Mutations in a minibinder directed at a Streptomyces DUF5753 protein

The target is a DUF5753 domain-containing protein from an unclassified Streptomyces: MLRVLIPDVAEKHHPAWAEEYVKLQAEALALHSYCTHFLHGLLQTEEYADAVFGSVRQSMEADEIERSVQARLATQLLLTRKPACRMTFVLEEPVLRRKMGGQAVWEGQLRNLLKLSELHNLQLQIMPLTRETHAGMDGPMTLLETPEHHTIGYVAGQQGSYFLTEPDDISIMSHRYGTIRSQALDAEASRALIQRLLTGEA

The starting minibinder has the sequence: MDMAEWLEEKVGKKVAESFIKSMADLKKKAKEEGREATLSEAFDIVDKLAEEYNLSKDEKRILYHNAVANIAPDEMLGI

Predicted structure:
Amino acid sequence: MLRVLIPDVAEKHHPAWAEEYVKLQAEALALHSYCTHFLHGLLQTEEYADAVFGSVRQSMEADEIERSVQARLATQLLLTRKPACRMTFVLEEPVLRRKMGGQAVWEGQLRNLLKLSELHNLQLQIMPLTRETHAGMDGPMTLLETPEHHTIGYVAGQQGSYFLTEPDDISIMSHRYGTIRSQALDAEASRALIQRLLTGEA
Amino acid sequence: MDMAEWLEEKVGKKVAESFIKSMADLKKKAKEEGREATLSEAFDIVDKLAEEYNLSKDEKRILYHNAVANIAPDEMLGI
């Protein structure tokens, strides 16, 4: 089904697929994301998102940035959708240590993560710097379960994004995400690390 | 359900049809002029639709998101 509508891994830039991805994410039964440089858009405060667009999209005008932030906020309706989407996130520890947007924005973003971690449908874990090597070293990924119970993948890159639909690719990436989760701090330890960062004790 | 039907459910049939056509027209015009459509152009279309149809904040944000996906997908997904 989805294999017919979505190009394989070899196609890096497919605008029509991006529109389909908007729909698929909004309707997802489950979403799983491993984040290495920026927080997933679902986790971002408005101020964090503003800082991200301003730093990475340097050709954007101020009005484009503001309206792009509003676009990002639309995706966050998923957090409270009924029926609930099951969500897991694994964040590289450096993502939490980089003070994106400055001290105040950074503190607000960390407090938002603690708040979101209280949602019954959302699990948040941190891959600690003390883990010398782990299964996530090749980069970030997002996996979605569609209403038809298919899994699709999304991998962000410097020159664009890769969309994965082939069963063999999904099998490999799903297993890898499972290993990443097993190597990360559990949810309780992850929340404790965020709290220590906010107090300056980490 | 396809993307057009999904969008109709979120913002209404007239709005969705106008948005889809306006995005297609914008991209066609930009191609004829030998350039890429810009986010500002797409967002301006959304702003006009929001005023014309008195869209809610959430409906407007949904159209902004779909505009980014349509003309600048890397801006939406990589960050």
């Amino acid at each position: 089904m989805l294999r017919v509508l979505i190009p394989d891994v070899a196609e890096k830039h497919h605008p029509a697929w991006a529109e389909e991805y908007v729909k698929l994410q909004a309707e997802a039964l489950a979403l799983h994301s491993y984040c290495t440089h920026f927080l997933h858009g679902l986790l971002q405060t408005e101020e964090y998102a503003d800082a991200v667009f301003g730093s990475v999209r340097q050709s954007m005008e101020a009005d484009e940035i503001e309206r792009s932030v509003q676009a990002r906020l639309a995706t966050q309706l998923l957090l409270t959708r009924k029926p609930a989407c099951r969500m897991t996130f694994v964040l590289e520890e450096p993502v939490l240590r980089r003070k994106m947007g400055g001290q105040a924005v950074w503190e607000g973003q960390l407090r938002n993560l603690l708040k979101l971690s209280e949602l019954h449908n959302l699990q948040l874990q941190i891959m600690p710097l003390t883990r010398e090597t782990h299964a996530g070293m090749d980069g970030p990924m997002t996996l979605l379960e569609t209403p038809e119970h298919h899994t699709i993948g999304y991998v962000a890159g410097q020159q664009g994004s890769y969309f994965l639909t082939e069963p063999d690719d999904i099998s490999i990436m799903s297993h890898r995400y499972g290993t990443i989760r097993s190597q990360a701090l559990d949810a309780e330890a992850s929340r404790a690390l965020i709290q220590r960062l906010l107090t300056g004790e980490a | 359900m396809d993307m057009a039907e999904w969008l109709e459910e979120k913002v209404g049939k007239k709005v969705a049809e106008s948005f889809i056509k306006s995005m297609a027209d914008l991209k066609k015009k930009a191609k004829e002029e030998g350039r890429e459509a810009t986010l500002s152009e797409a967002f301006d279309i959304v702003d006009k639709l929001a005023e014309e149809y008195n869209l809610s904040k959430d409906e407007k944000r949904i159209l902004y998101h779909n505009a980014v996906a349509n003309i600048a997908p890397d801006e939406m997904l990589g960050i």

Every structure here, and every judgment that a mutation strengthens, weakens or preserves binding, is computed rather than measured.

The first design makes R61A in binder helix 4, where the arginine hydrogen-bonds to target Q70 and rests against Q70, L73 and A74. The predicted verdict is reduced binding, so the starting sequence stays. Alanine reaches only target A74, suggesting that the arginine's length and polar tip are useful.

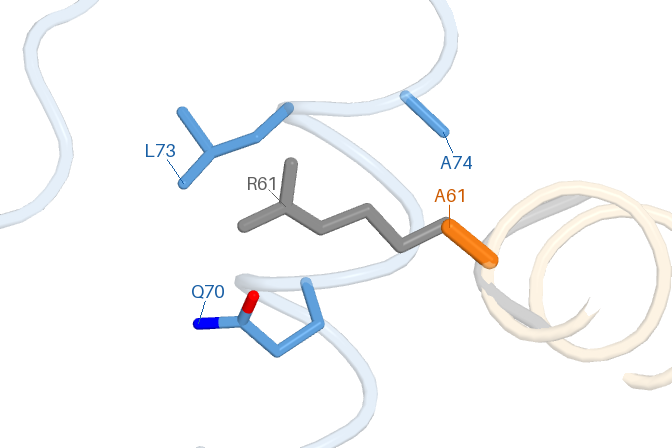
R61A is shown with the old side chain in gray, the new one in orange and target Q70, L73 and A74 in blue. These views use one predicted model apiece and draw its polar contacts as dashes; the discussion ignores those that don't recur across predictions.

Y64N replaces a helix 4 tyrosine lying against target R67, Q70 and A71. Grafting it onto the best design so far greatly loosens the predicted grip. No reliable bound arrangement emerges, probably because a small amide cannot cover the surface that the ring does.

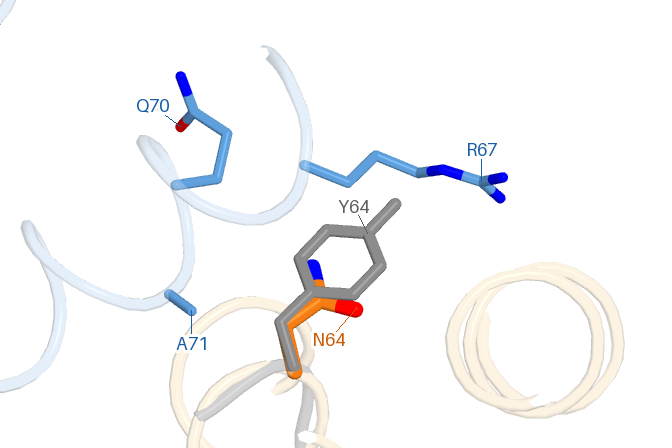
Y64N is overlaid on the earlier pose beside target R67, Q70 and A71.

The next design combines D44S, D58E, E75S and L77I. In helix 3, D44 forms a salt bridge with target R67, and in helix 4, D58 touches target L77. In the binder's C-terminal loop, E75 pairs with target R57, while binder L77 meets target Y154 through packing and a backbone hydrogen bond. Severe impairment is predicted. The binder cannot be placed with confidence; removing charged partners of the arginines may contribute, but no mutation is isolated.

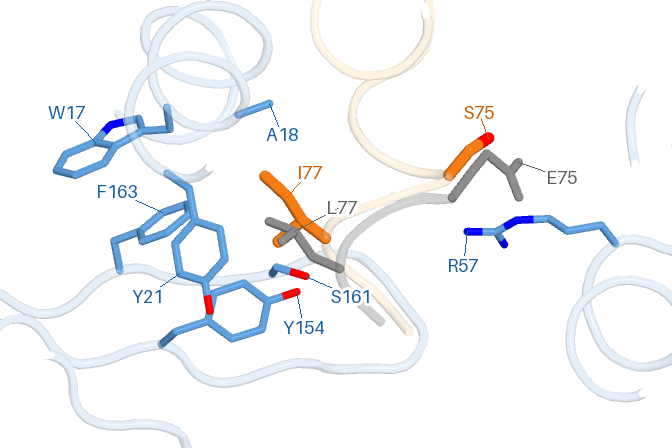
L77I and E75S appear with target residues including Y21, R57, Y154 and F163.

M3F alters a helix 1 methionine that touches target E19. It seems to matter little for predicted binding and is not kept. Phenylalanine touches the same glutamate, while binder N70 loses its packing there, so the ring apparently offers no net gain.

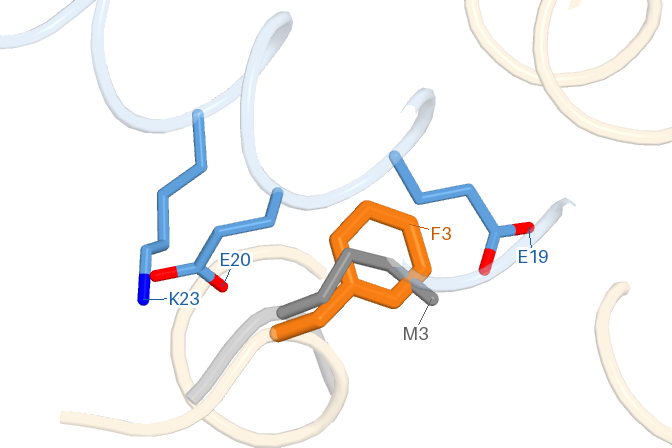
M3F is shown near target E19, E20 and K23.

F43L, Y64I, A69V and G78A come together. F43 in helix 3 lies against target E64, R67 and S68, Y64 against target R67, Q70 and A71, and A69 in helix 4 against target A18 and E19; the backbone of loop residue G78 bonds to target Y154. Swapping them in is expected to leave a much weaker binder. No dependable complex results, and the loss of the Y64 ring is a plausible cause, given Y64N.

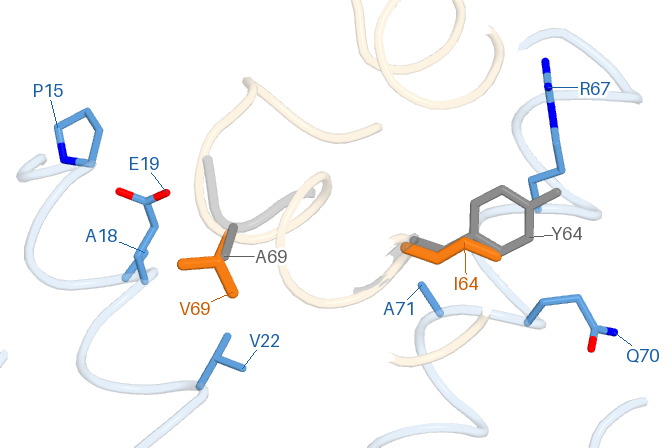
Y64I and A69V are overlaid on the earlier pose near target A18, E19, R67, Q70 and A71.

F43W alone enlarges the ring that meets target E64, R67 and S68. The computed verdict is sharply reduced binding. The model finds no convincing placement, perhaps because the fused rings of tryptophan are too bulky for this spot.

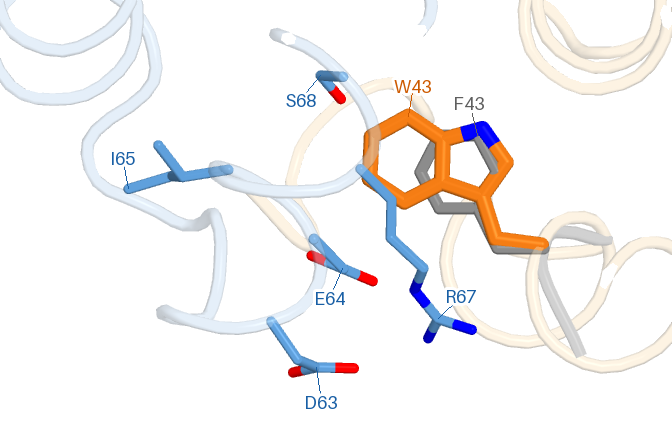
F43W is overlaid on the earlier pose near target E64, R67 and S68.

Another design carries S40K, D47K, R61Q and A69V. In helix 3, S40 hydrogen-bonds to target E64 and D47 pairs with target R67; R61 bonds to target Q70, and A69 touches target A18 and E19. Adding the set greatly loosens the modelled grip. The new contacts are uncertain, although a lysine at position 47 could repel target R67.

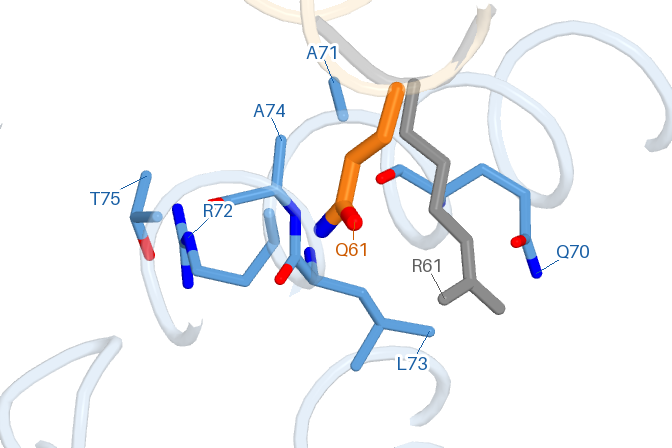
R61Q is overlaid on the earlier pose along target Q70 through T75.

D2E, Y64F, D74E and I79T follow. Near the binder's N terminus, D2 only grazes target K23, while Y64 covers target R67, Q70 and A71. In the terminal loop, D74 hydrogen-bonds to target H13 and R57, and I79 nestles among target F38, V52, F53, V56 and R57. The predicted effect is severe impairment, with no trustworthy structure of the complex. Polar threonine may suit that largely hydrophobic patch poorly, though its companions could share the blame.

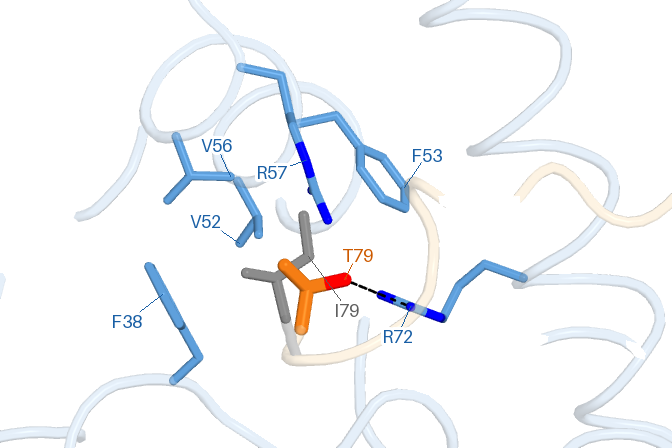
I79T is shown with target F38, V52, F53, V56, R57 and R72.

F43L, I62L, A69Y and L77F change the binder residues touching, respectively, the target surface around R67, target L77, target A18 and E19, and target Y154. Together they seem to hurt predicted binding. L43 no longer reaches target S68, and L62 merely brushes target A74. Y69 shifts to target Y21 and V22, and F77 contacts target Y21, Y154, S161 and F163. This new packing may be outweighed by the losses, which include binder K10's salt bridge to target E27 and binder D74's hydrogen bond to target H13.

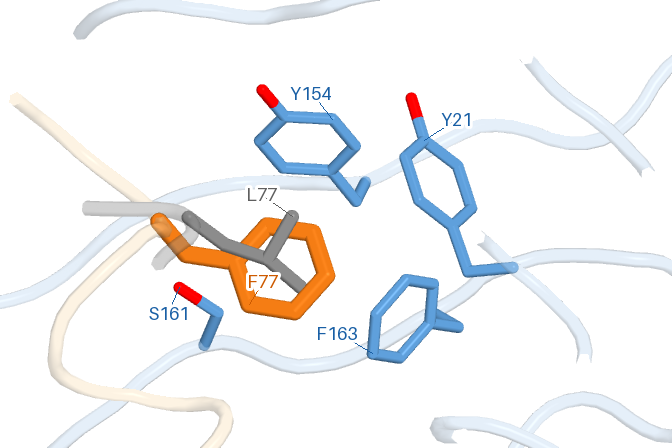
L77F is shown among target Y21, Y154, S161 and F163.

The next design makes L39Y, F43Y, R61A and D74Y. L39 and F43 in helix 3 both touch target E64, R61 bonds to target Q70, and D74 to target H13 and R57. Swapping in this group is predicted to give a far weaker binder. Its position on the target is unresolved. R61A is unfavorable alone, but the larger drop suggests a further cost from the others.

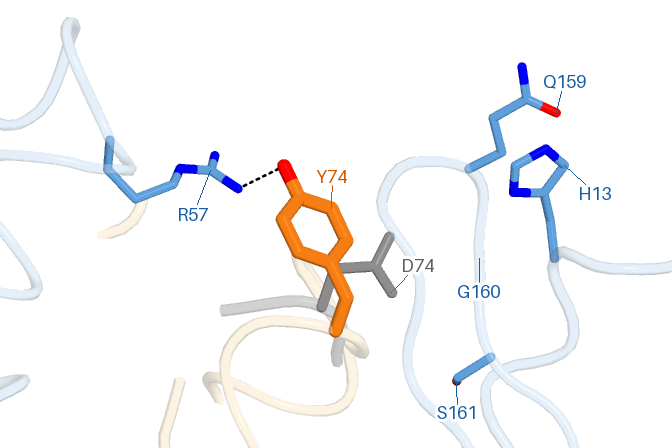
D74Y appears with target H13, R57, Q159, G160 and S161.

N70K, still on the starting sequence, replaces a helix 4 asparagine that touches and hydrogen-bonds to target E19. The predicted verdict is improved binding, and this becomes the best design so far. Lysine keeps the packing and forms a salt bridge with target E19, so charge complementarity probably explains the gain.

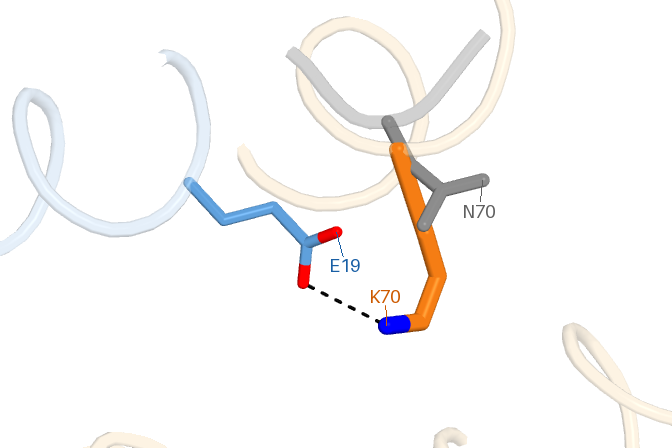
N70K is shown beside target E19.

D58N neutralizes the helix 4 aspartate resting against target L77. Grafted onto the best design so far, it leaves the predicted grip about the same and is not retained. Asparagine makes the same contact, which apparently does not depend on charge.

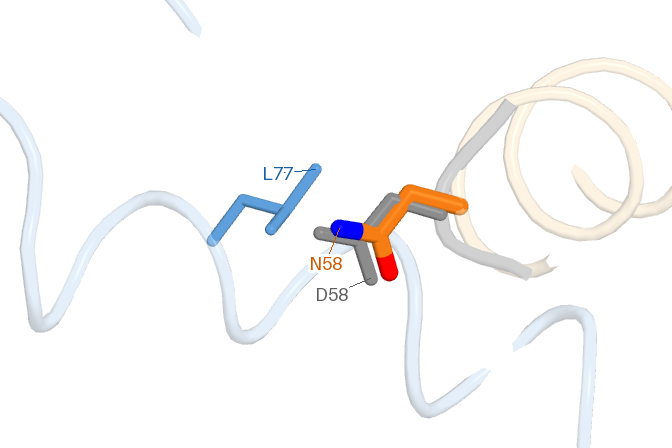
D58N is shown beside target L77.

S40A, R61N, Y64K and D74E are then combined. S40 and R61 hydrogen-bond to target E64 and Q70 respectively, Y64 lies against target R67, Q70 and A71, and the D74 backbone bonds to target R57. The prediction is severe impairment, with no credible bound arrangement. Replacing the Y64 ring with a positive charge beside target R67 is one likely contributor.

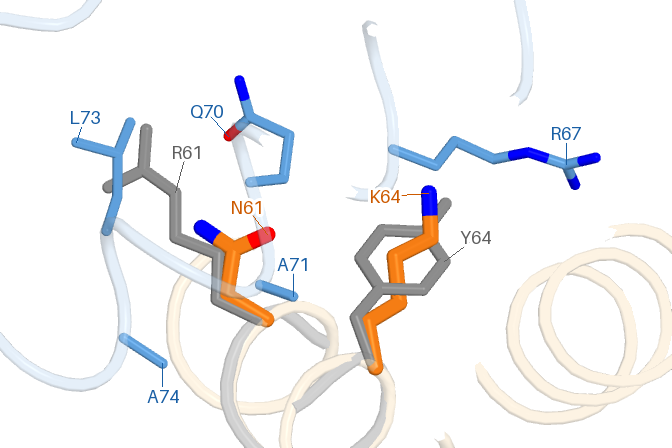
R61N and Y64K are overlaid on the earlier pose with target R67, Q70, A71, L73 and A74.

Another design joins F43Y, A69L, E75L and G78D. Beforehand, F43 touches target E64, R67 and S68, A69 touches target A18 and E19, E75 forms a salt bridge with target R57, and G78 now only skims target F38, R57 and Y154. The set seems to help predicted binding, and all four mutations join N70K in the best design so far.

Y43 adds a hydrogen bond to target S68, and L69 reaches target V22. L75 gives up the salt bridge but lies against target F53, R57 and M60. D78 forms a salt bridge with target R72 and hydrogen-bonds to target H40, the backbone of target G41 and, through its own backbone, target Y154. Elsewhere, binder R61 gains a salt bridge to target E46 and binder H65 a hydrogen bond to the backbone of target A71, while the binder's N-terminal region loses some contacts. Better hydrophobic coverage and the new polar network plausibly both help, but no single mutation can be credited.

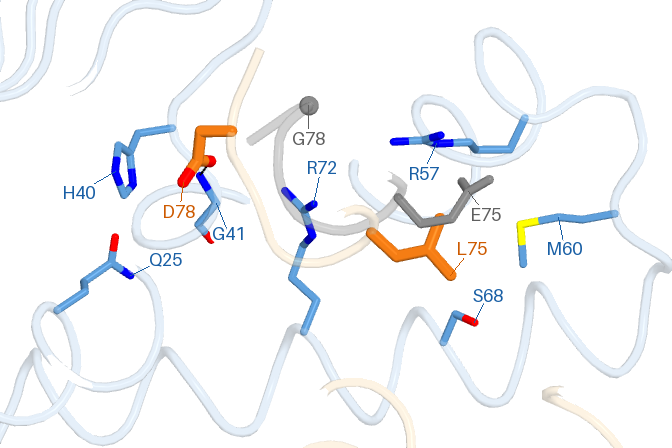
E75L and G78D appear with target residues including H40, G41, R57, M60 and R72.

I79V shortens the binder's terminal residue, which now contacts target F38 and V56. Swapping it in is expected to leave about as good a binder, and isoleucine stays. Valine touches only target F38, suggesting that the contact with target V56 adds little.

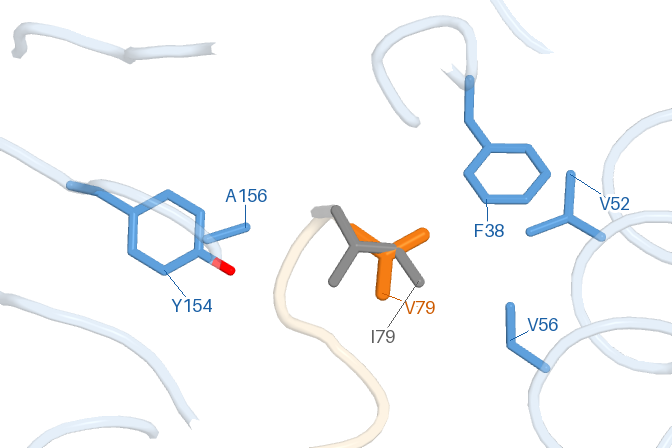
I79V is shown with target F38, V52, V56, Y154 and A156.

The best design overall carries F43Y, A69L, N70K, E75L and G78D, has a confidently modelled interface and is predicted to bind far better than the start: MDMAEWLEEKVGKKVAESFIKSMADLKKKAKEEGREATLSEAYDIVDKLAEEYNLSKDEKRILYHNAVLKIAPDLMLDI

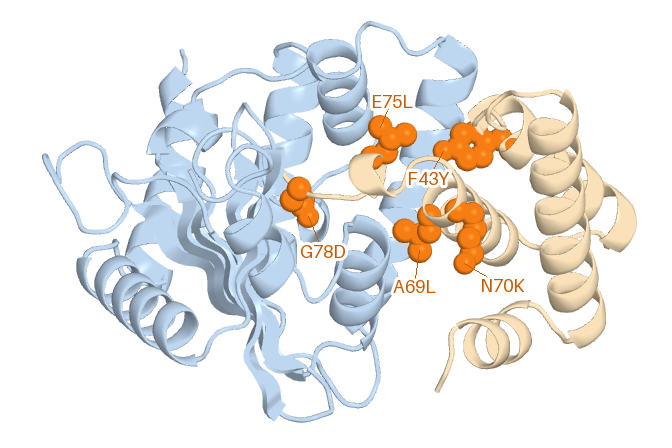
The final complex shows the target in pale blue, the binder in pale orange and the mutated side chains as orange spheres.

The predictions favor a binder that holds the target helix around R67 and Q70 with tyrosine at position 64, arginine at 61 and phenylalanine or tyrosine at 43. Binder S40, D44 and D47 supply polar partners for target E64 and R67, though none is tested alone. Lysine at 70, facing target E19, is the one isolated gain. Leucines at 69 and 75 against hydrophobic patches, and aspartate at 78 beside target H40 and R72, are favored as a group with Y43. Binder positions 3, 58 and 79 tolerate the conservative mutations M3F, D58N and I79V. The predictions argue against removing the ring at 64, truncating 61 or placing tryptophan at 43 and, more tentatively, against positive charge near target R67 or a polar residue at 79.